# Fitting a nanobody to the tip of a ribosomal subunit interface protein

The most distinctive residue of this site is a methionine at the very start of the target's chain, a flexible, greasy side chain on a short loop. Beside it lie a strand carrying leucines and a helical surface rich in lysine and glutamate. The target is a ribosomal subunit interface protein from Verrucomicrobiota, possibly just one domain of it, and the binder is a nanobody.

Target sequence: MKNNLILSGLHFDLKDGHKTLISEKMEKIFKHEEKIIRARIELEHDSKSSSHKNEYVAKGHLELKGTTITISTASDNINKSIDDLVDKLDRGLRRRSRLRRVKRKQGSLNELPQAA

Starting nanobody: DVQLVESGGGSVQAGGSLRLSCAASGRTSSISSVAWFRQAPGKEREFVVAILVLINSPSYADSVKGRFTISVDNAKDTVYLQMNSLKPEDTAVYYCAAKPRGRRSSGGYDYWGLGTQVTVSS

Predicted structure:
Amino acid sequence: MKNNLILSGLHFDLKDGHKTLISEKMEKIFKHEEKIIRARIELEHDSKSSSHKNEYVAKGHLELKGTTITISTASDNINKSIDDLVDKLDRGLRRRSRLRRVKRKQGSLNELPQAA
Amino acid sequence: DVQLVESGGGSVQAGGSLRLSCAASGRTSSISSVAWFRQAPGKEREFVVAILVLINSPSYADSVKGRFTISVDNAKDTVYLQMNSLKPEDTAVYYCAAKPRGRRSSGGYDYWGLGTQVTVSS
Repeated sequence: MKNNLILSGLHFDLKDGHKTLISEKMEKIFKHEEKIIRARIELEHDSKSSSHKNEYVAKGHLELKGTTITISTASDNINKSIDDLVDKLDRGLRRRSRLRRVKRKQGSLNELPQAA
Repeated sequence: DVQLVESGGGSVQAGGSLRLSCAASGRTSSISSVAWFRQAPGKEREFVVAILVLINSPSYADSVKGRFTISVDNAKDTVYLQMNSLKPEDTAVYYCAAKPRGRRSSGGYDYWGLGTQVTVSS
């Protein structure tokens, strides 16, 4: 069993519904990328935002071997911010995986013997 | 598939403490939630506590809040229930249950242990 997601609230009442939603959505991400060392997600109500449309902030920090993915999203609804955050984290992980695969193929081509 | 084995039950005087263990084996990486339930003779099984494993977030029944603490040892795939300030009303068979990732059945726990007896005498 793995316990490597830290969830917190900043000026935000973190309820069981939010905890369940985030746990379920993040399980998909951990299933696709087993190399995540740790994840941190912070939900924030920013009452001093200059626009009510950015009132609810979701911040995500994924620690991977050799790199970090950090994304912040904001909207007028915390569930929208969570959904957007999770989608962007997933896209970032998939982009990183594709780049690793391309780099490995180029490394293999560079290792092929050439008439020297 | 997941197998669950409870241990740590026994007899204790009121005010005493016990620690229950639930050892999980098999596809333990697929577990999203672990819970403890209890059933006294002639009564329906009741919820005691559950934990969302990924975020280490427990939810307790009101009757045990402040007295019981759930924890997870990820290295041993084991969940613990520390029971303090035990009362005769806590006497029951305690069951460990696990819910897999995703929805296999609405609101239910798919995997169950055989239970461990806890007896609290006055």

Numbering runs sequentially along each chain, without an antibody scheme. Every structure here is a computer prediction, and every outcome is calculated from the modelled interface rather than measured.

At the start, the nanobody's Ile31, Val53, Asn74 and Asp77 gather around the target's Met1. Its CDR2 loop lies against the strand and helix, and CDR3 reaches the target's Glu27 and Lys31. Each mutant is made from, and compared with, the best design so far: the incumbent.

## I31V and I55V

Ile31 in CDR1 rests on the target's Met1, and Ile55 in CDR2 on its Leu5 and Lys19. Shortening both to valine is predicted to be tolerated, with no real gain, so the starting design stays. Val31 still reaches Met1, while Val55 meets the target's Leu5, Leu7 and Ser23. Both remain branched and hydrophobic, which probably explains the small effect.

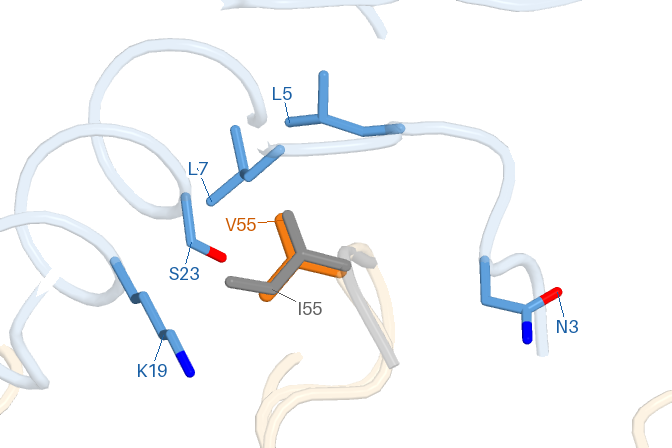
I55V near the target's Leu5, Leu7, Lys19 and Ser23, with the old side chain gray, the new one orange and target residues blue. The close-ups each come from a single predicted structure, whose polar contacts are dashed; the text follows the consensus of the predictions, so the two can differ.

## T28S, I31T and N56D

Besides Ile31, these mutations replace Thr28, which grazes the target's Met1, and Asn56, which grazes its Asn3. The mutant ranks lower, and the model cannot place it reliably on the target. A polar threonine may suit Met1 poorly, though any of the three could be responsible.

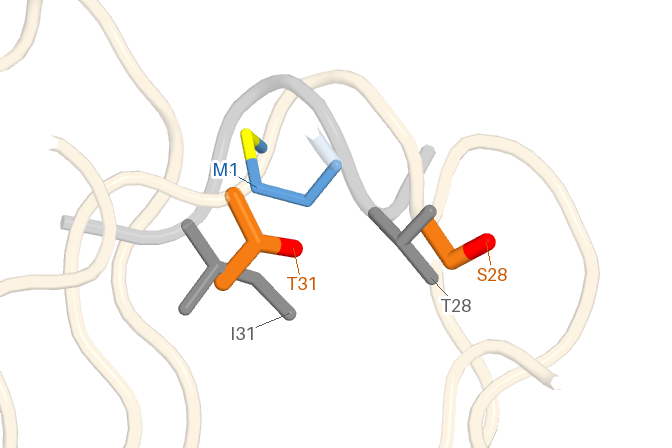
I31T and T28S beside the target's Met1.

## I31Q

Here Ile31 alone changes, putting glutamine where it lies against the target's Met1. This mutant is predicted to bind worse, and no dependable binding geometry emerges. With valine tolerated and both polar replacements appearing in weaker predictions, position 31 seems to prefer a hydrophobic side chain.

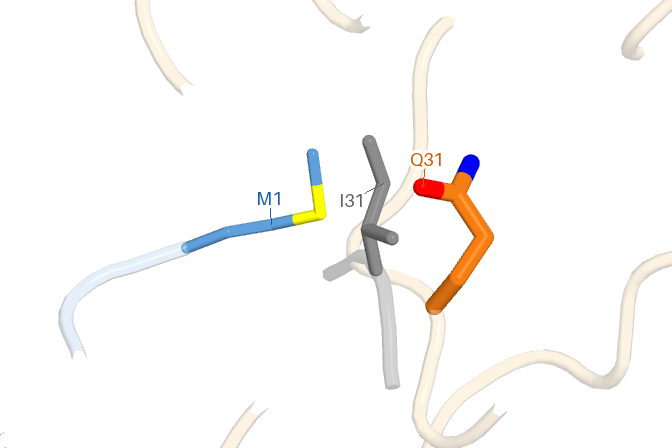
I31Q next to the target's Met1.

## K99R

Lys99 in CDR3 has no consistent contact with the target. Arginine here is predicted to be advantageous, and the mutant becomes the incumbent. Arg99 makes no lasting contact either, but the nanobody's Ser32 gains a hydrogen bond to the target's Glu27, and its Val72 settles against Met1. The benefit looks indirect, perhaps through the arrangement of the loops.

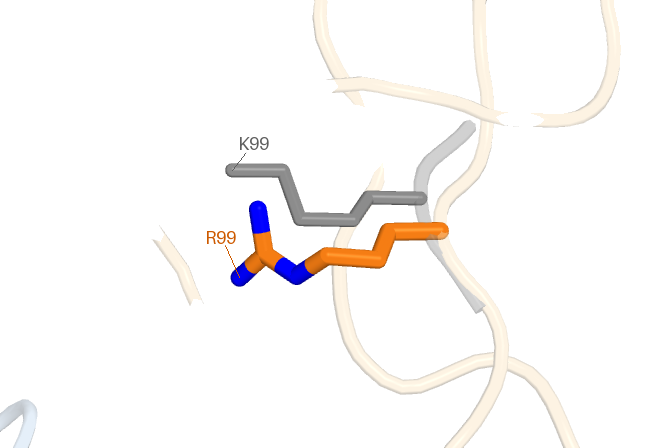
K99R, with no target residue near enough to be drawn.

## L52K

Leu52 in CDR2 leans on the target's Lys19 and Thr20. With lysine in its place, the nanobody is expected to be a much weaker binder, and its position becomes uncertain. The mutation probably both removes hydrophobic packing and brings a positive charge up against that of Lys19.

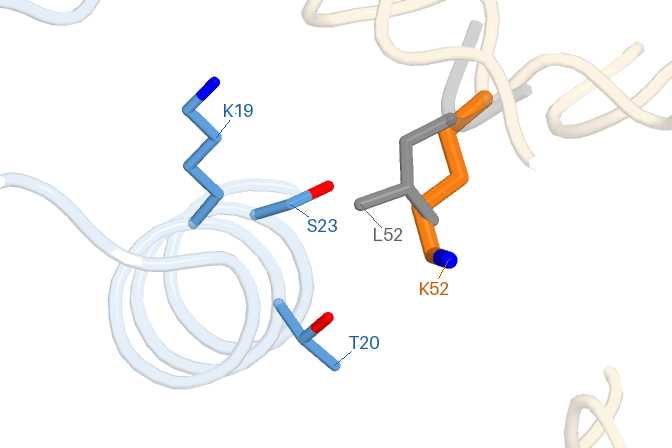
L52K beside the target's Lys19, Thr20 and Ser23.

## I31V and V53A

Ile31 and Val53 both touch the target's Met1, and both get smaller. The pair is predicted to bind worse. Val31 and Ala53 still contact the methionine, but the nanobody's Ser32 loses its hydrogen bond to the target's Glu27. Since I31V was tolerated in another combination, suspicion falls on the alanine, or on trimming both neighbours at once.

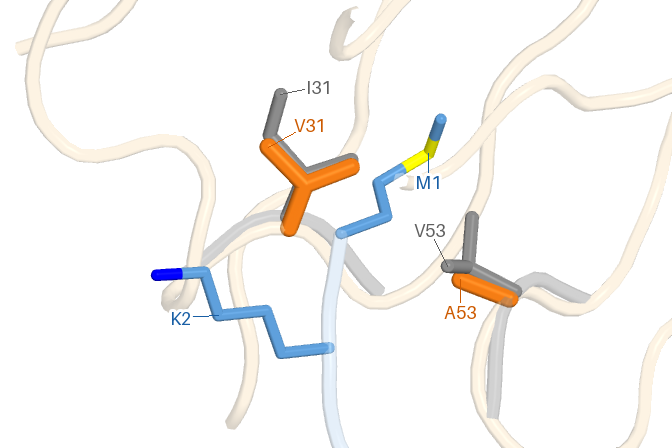
V53A and I31V near the target's Met1 and Lys2.

## L54F, S57D and G102R

Leu54 nestles among the target's Leu5, Met26, Glu27 and Phe30, and its backbone hydrogen-bonds to that of Asn4 and Leu5. The nanobody's Ser57 only skims the target's Lys19, as Gly102 does Glu27. Together, the mutations rank far lower and leave no convincing complex. Phenylalanine may be too bulky for the leucine's niche, but the two new charges cloud that reading.

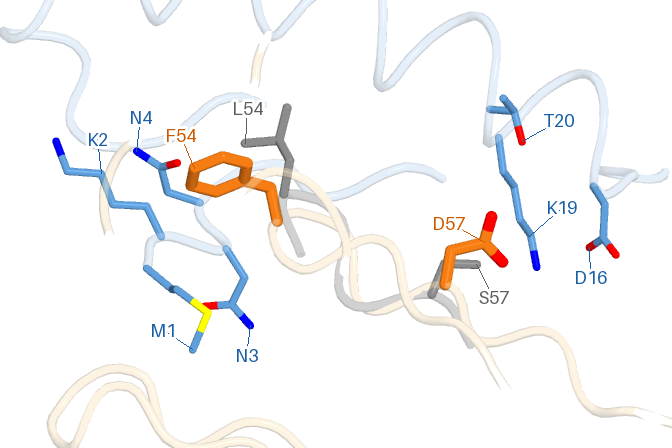
L54F and S57D laid onto the earlier design's pose, near the target's Asn3, Asn4, Asp16 and Lys19.

## L52I, L54A and S105G

This mutant alters Leu52, on the target's Lys19 and Thr20, the well-enclosed Leu54, and Ser105 in CDR3, which hydrogen-bonds to the target's Glu24 through side chain and backbone. The combination is predicted to be severely damaging, and the model finds no trustworthy fit. Alanine would leave the niche largely empty and glycine has no hydroxyl for Glu24, so several causes are plausible.

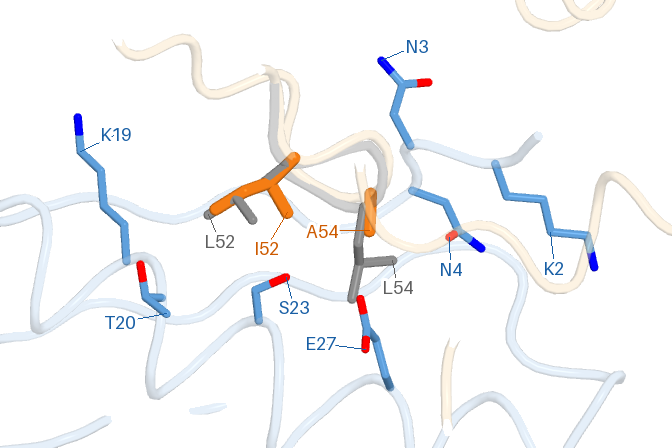
L54A and L52I laid onto the earlier design's pose, near the target's Asn4, Lys19, Thr20 and Glu27.

## S32F

Ser32 in CDR1 offers its hydroxyl to the target's Glu27. A phenylalanine here is predicted to bind much worse, with no reliable placement on the target. The ring cannot make the hydrogen bond and, probably more important, needs room that this spot against the helix may lack.

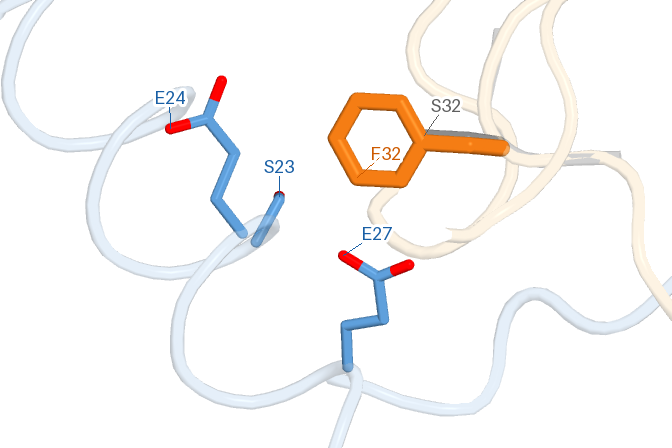
S32F facing the target's Ser23, Glu24 and Glu27.

## S30N and R101F

Ser30 has no regular partner on the target. Arg101 lies against the target's Glu27, and in the starting design it also sat close to the like-charged Lys31. The double mutant is expected to be a far stronger binder and takes over as the incumbent.

Asn30 hydrogen-bonds to the target's Lys2, and Phe101 packs against Lys2, Glu27 and Lys31. The nanobody's Leu54 adds packing and a backbone hydrogen bond with Lys2, and its Ile55 reaches the target's Leu7, though Val72 leaves Met1. Lysine and glutamate have hydrocarbon stems, which an uncharged ring can plausibly cover without repulsion. The two mutations' shares are not separated here.

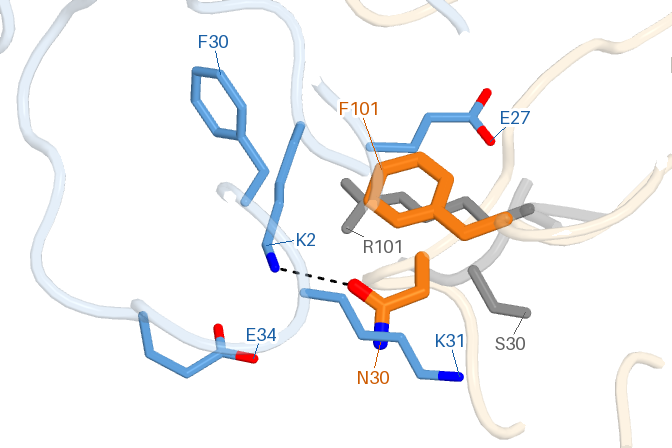
R101F and S30N near the target's Lys2, Glu27, Phe30 and Lys31.

## S29D, S32G and S105T

Ser29 brushes the target's Met1 and Lys2, while Ser32 hydrogen-bonds to its Glu27 and Ser105 to its Glu24. Replacing all three serines is predicted to improve binding, and this mutant is carried forward.

Thr105 keeps the hydrogen bonding and also packs against Glu24, presumably helped by its extra methyl. Asp29 sits loosely by Lys2, and Gly32 hardly meets Glu27. That glutamate now forms a salt bridge with the nanobody's Arg99, and Phe101 extends to the target's Phe30. These gains seem to outweigh the loss of the Ser32 and Asn30 hydrogen bonds and of Leu52's packing on the target's Thr20. No single mutation can claim the credit.

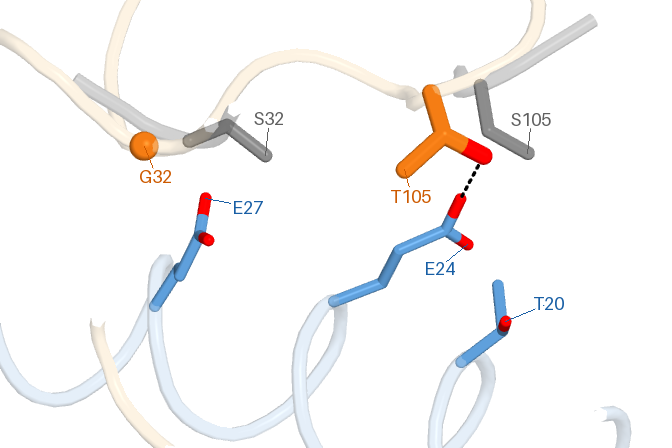
S105T and S32G near the target's Thr20, Glu24 and Glu27.

## G32S, F101L and T105S

Gly32, at the edge of the target's Glu27, and Thr105, on its Glu24, return to serine. Phe101, spanning the target's Lys2, Glu27, Phe30 and Lys31, becomes leucine. The mutant ranks far lower. Leu101 reaches only Glu27 and Lys31, Ser32 packs on Glu27, and Ser105 keeps just its side-chain bond to Glu24. The nanobody's Leu54 also slips off the target's Met26. Leucine may cover too little of the patch, although the reversions could contribute.

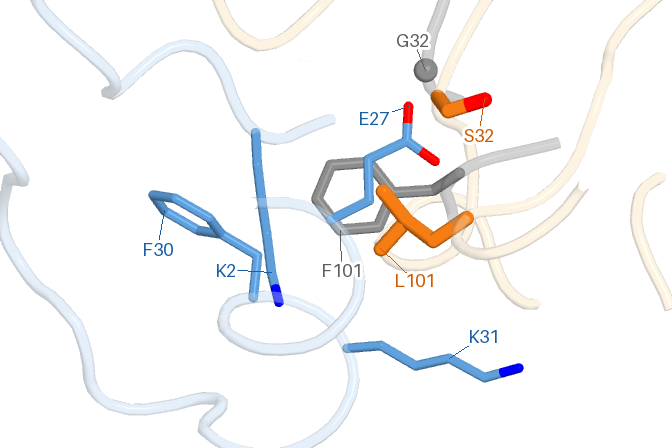
F101L and G32S by the target's Lys2, Glu27, Phe30 and Lys31.

## D29E

Asp29 makes only glancing contact with the target's Lys2. Lengthening it to glutamate leaves predicted binding about the same, and the incumbent stands. Glu29 is just as loosely engaged, suggesting that reach matters little here when the charge is kept.

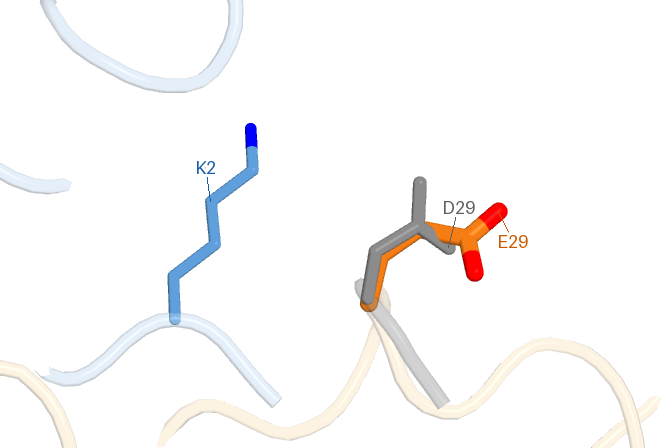
D29E beside the target's Lys2.

## T28V, S57F and F101S

Thr28 and Ser57 lie at the fringes, by the target's Met1 and Lys19 respectively, whereas Phe101 covers the patch around its Phe30. This trio is predicted to bind far worse, and the model cannot settle on a complex. Swapping the broad ring for a small polar serine is the likeliest cause, though it is not tested alone.

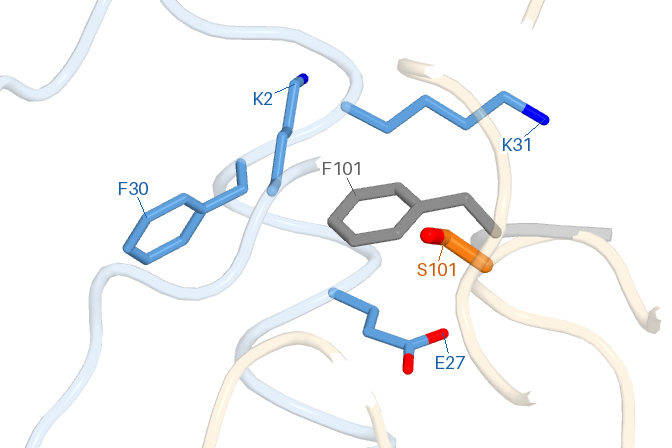
F101S laid onto the earlier design's pose, near the target's Lys2, Glu27, Phe30 and Lys31.

## R99K and F101R

Two CDR3 positions revert to their starting residues, replacing Arg99, paired with the target's Glu27, and Phe101, spread across its Lys2, Glu27, Phe30 and Lys31. The result is expected to be a much weaker binder. Lys99 forms no salt bridge, and Arg101 keeps packing only on Glu27, with a hydrogen bond to the backbone of Lys2. The nanobody's Leu54 loses Lys2 and its Ile55 loses Leu7. Those contacts arrived with the mutant that introduced Phe101, hinting that the ring helps seat CDR2.

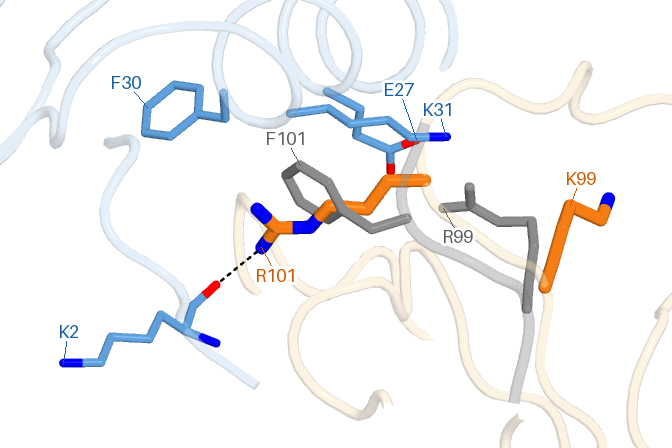
F101R and R99K with the target's Lys2, Glu27, Phe30 and Lys31.

## N56S and T105R

Asn56 just reaches the target's Asn3, and Thr105 both hydrogen-bonds to and packs against its Glu24. The mutant ranks lower. Ser56 does bond to Asn3, and Arg105 makes a salt bridge with Glu24, but the threonine's close contacts go. So do the nanobody's Leu54 packing on Met26 and its Asn74 bond to the Met1 backbone. An exposed salt bridge may be poor compensation for a snug fit.

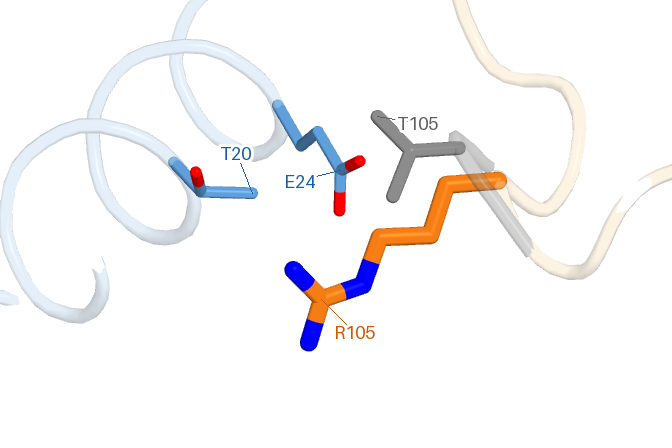
T105R near the target's Thr20 and Glu24.

## L52F, V53P and L54T

These consecutive CDR2 mutations replace Leu52, now only lightly touching the target's Lys19, Thr20 and Ser23, Val53 on its Met1, and Leu54, whose backbone pairs with Lys2 and Leu5. They are predicted to be very damaging, leaving no credible binding geometry. Proline could distort the paired backbone, and threonine is short and polar for the niche by Met26 and Phe30, but the causes cannot be untangled.

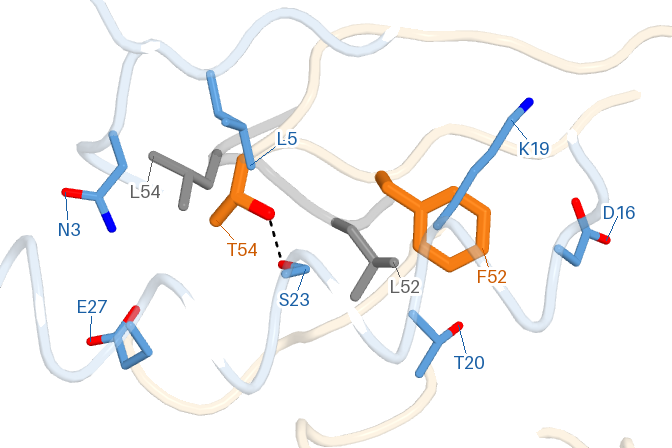
L54T and L52F near the target's Leu5, Lys19, Ser23 and Glu27.

## D29L

Asp29, loosely beside the target's Lys2, becomes leucine. This mutant is predicted to bind worse. Leu29 does pack against Lys2, yet the nanobody's Asn74 and Gly102 lose hydrogen bonds to the target's Met1 and Glu27 respectively, and Thr105 stops packing on Glu24. As glutamate was tolerated, a negative charge may help near the lysine, though the local contacts do not explain the distant losses.

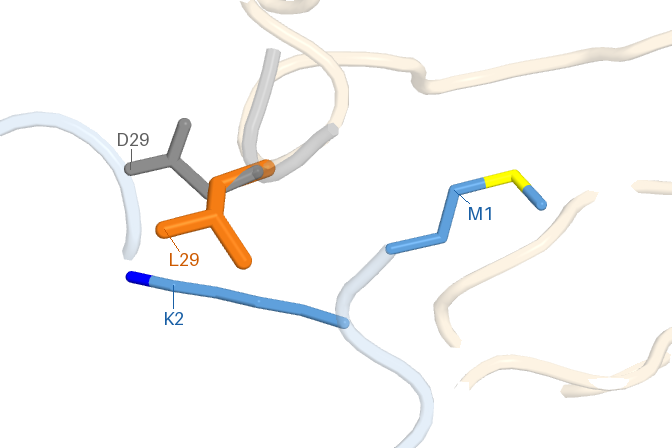
D29L next to the target's Met1 and Lys2.

## I31Y, G32T and L52M

Ile31 rests on the target's Met1, Gly32 borders its Glu27, and Leu52 skims its Lys19, Thr20 and Ser23. The mutant ranks far lower. Each newcomer finds a partner: Tyr31 packs on Met1, Thr32 hydrogen-bonds to Glu27, and Met52 packs on Thr20. However, the nanobody shifts, and its Leu54 loses the backbone bond to Lys2 and its packing on Met26 and Glu27. The added bulk in CDR1 may push CDR2 out of place.

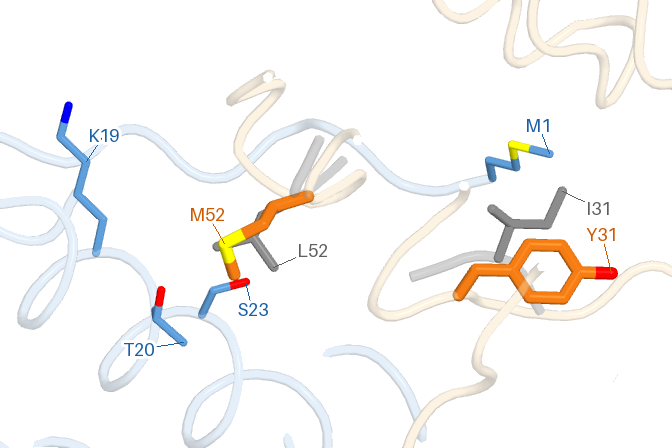
L52M and I31Y near the target's Met1, Lys19, Thr20 and Ser23.

## What this target wants

The best design overall carries S29D, S30N, S32G, K99R, R101F and S105T. It is predicted to bind far better than the starting nanobody, with a confidently modelled interface.

Final nanobody: DVQLVESGGGSVQAGGSLRLSCAASGRTDNIGSVAWFRQAPGKEREFVVAILVLINSPSYADSVKGRFTISVDNAKDTVYLQMNSLKPEDTAVYYCAARPFGRRTSGGYDYWGLGTQVTVSS

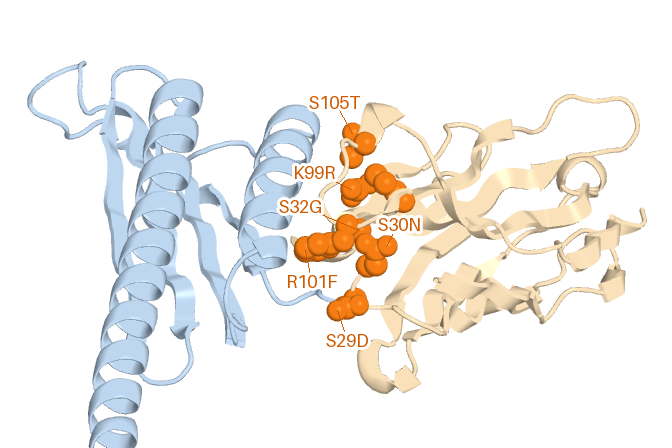
The final complex, with the target pale blue, the nanobody pale orange and side chains that differ from the start as orange spheres.

The predictions favor a hydrophobic CDR2. The nanobody's Leu54 sits among the target's Leu5, Met26 and Phe30 and pairs its backbone with Lys2 and Leu5, while isoleucine or valine at 55 covers Leu5 and Leu7. Every mutant replacing Leu54 ranks far lower, though each carries other mutations too. Around the target's Met1, the models prefer medium-sized, branched side chains at 31 and 53, with the framework's Asn74 and Asp77 bonding to the methionine's backbone.

In CDR3, they favor an aromatic ring at 101 over the target's Phe30 and the neighbouring lysine stems, arginine at 99 for its Glu27, and threonine at 105 for its Glu24. Gly102 adds a backbone bond to Glu27. In CDR1, position 32 does best small and position 29 acidic.

The predictions argue against polar residues at 31, bulk at 32, and positive charge at 52 or 101, where target lysines are close. They also disfavor a new local contact that comes at the cost of Leu54's packing and backbone pairing.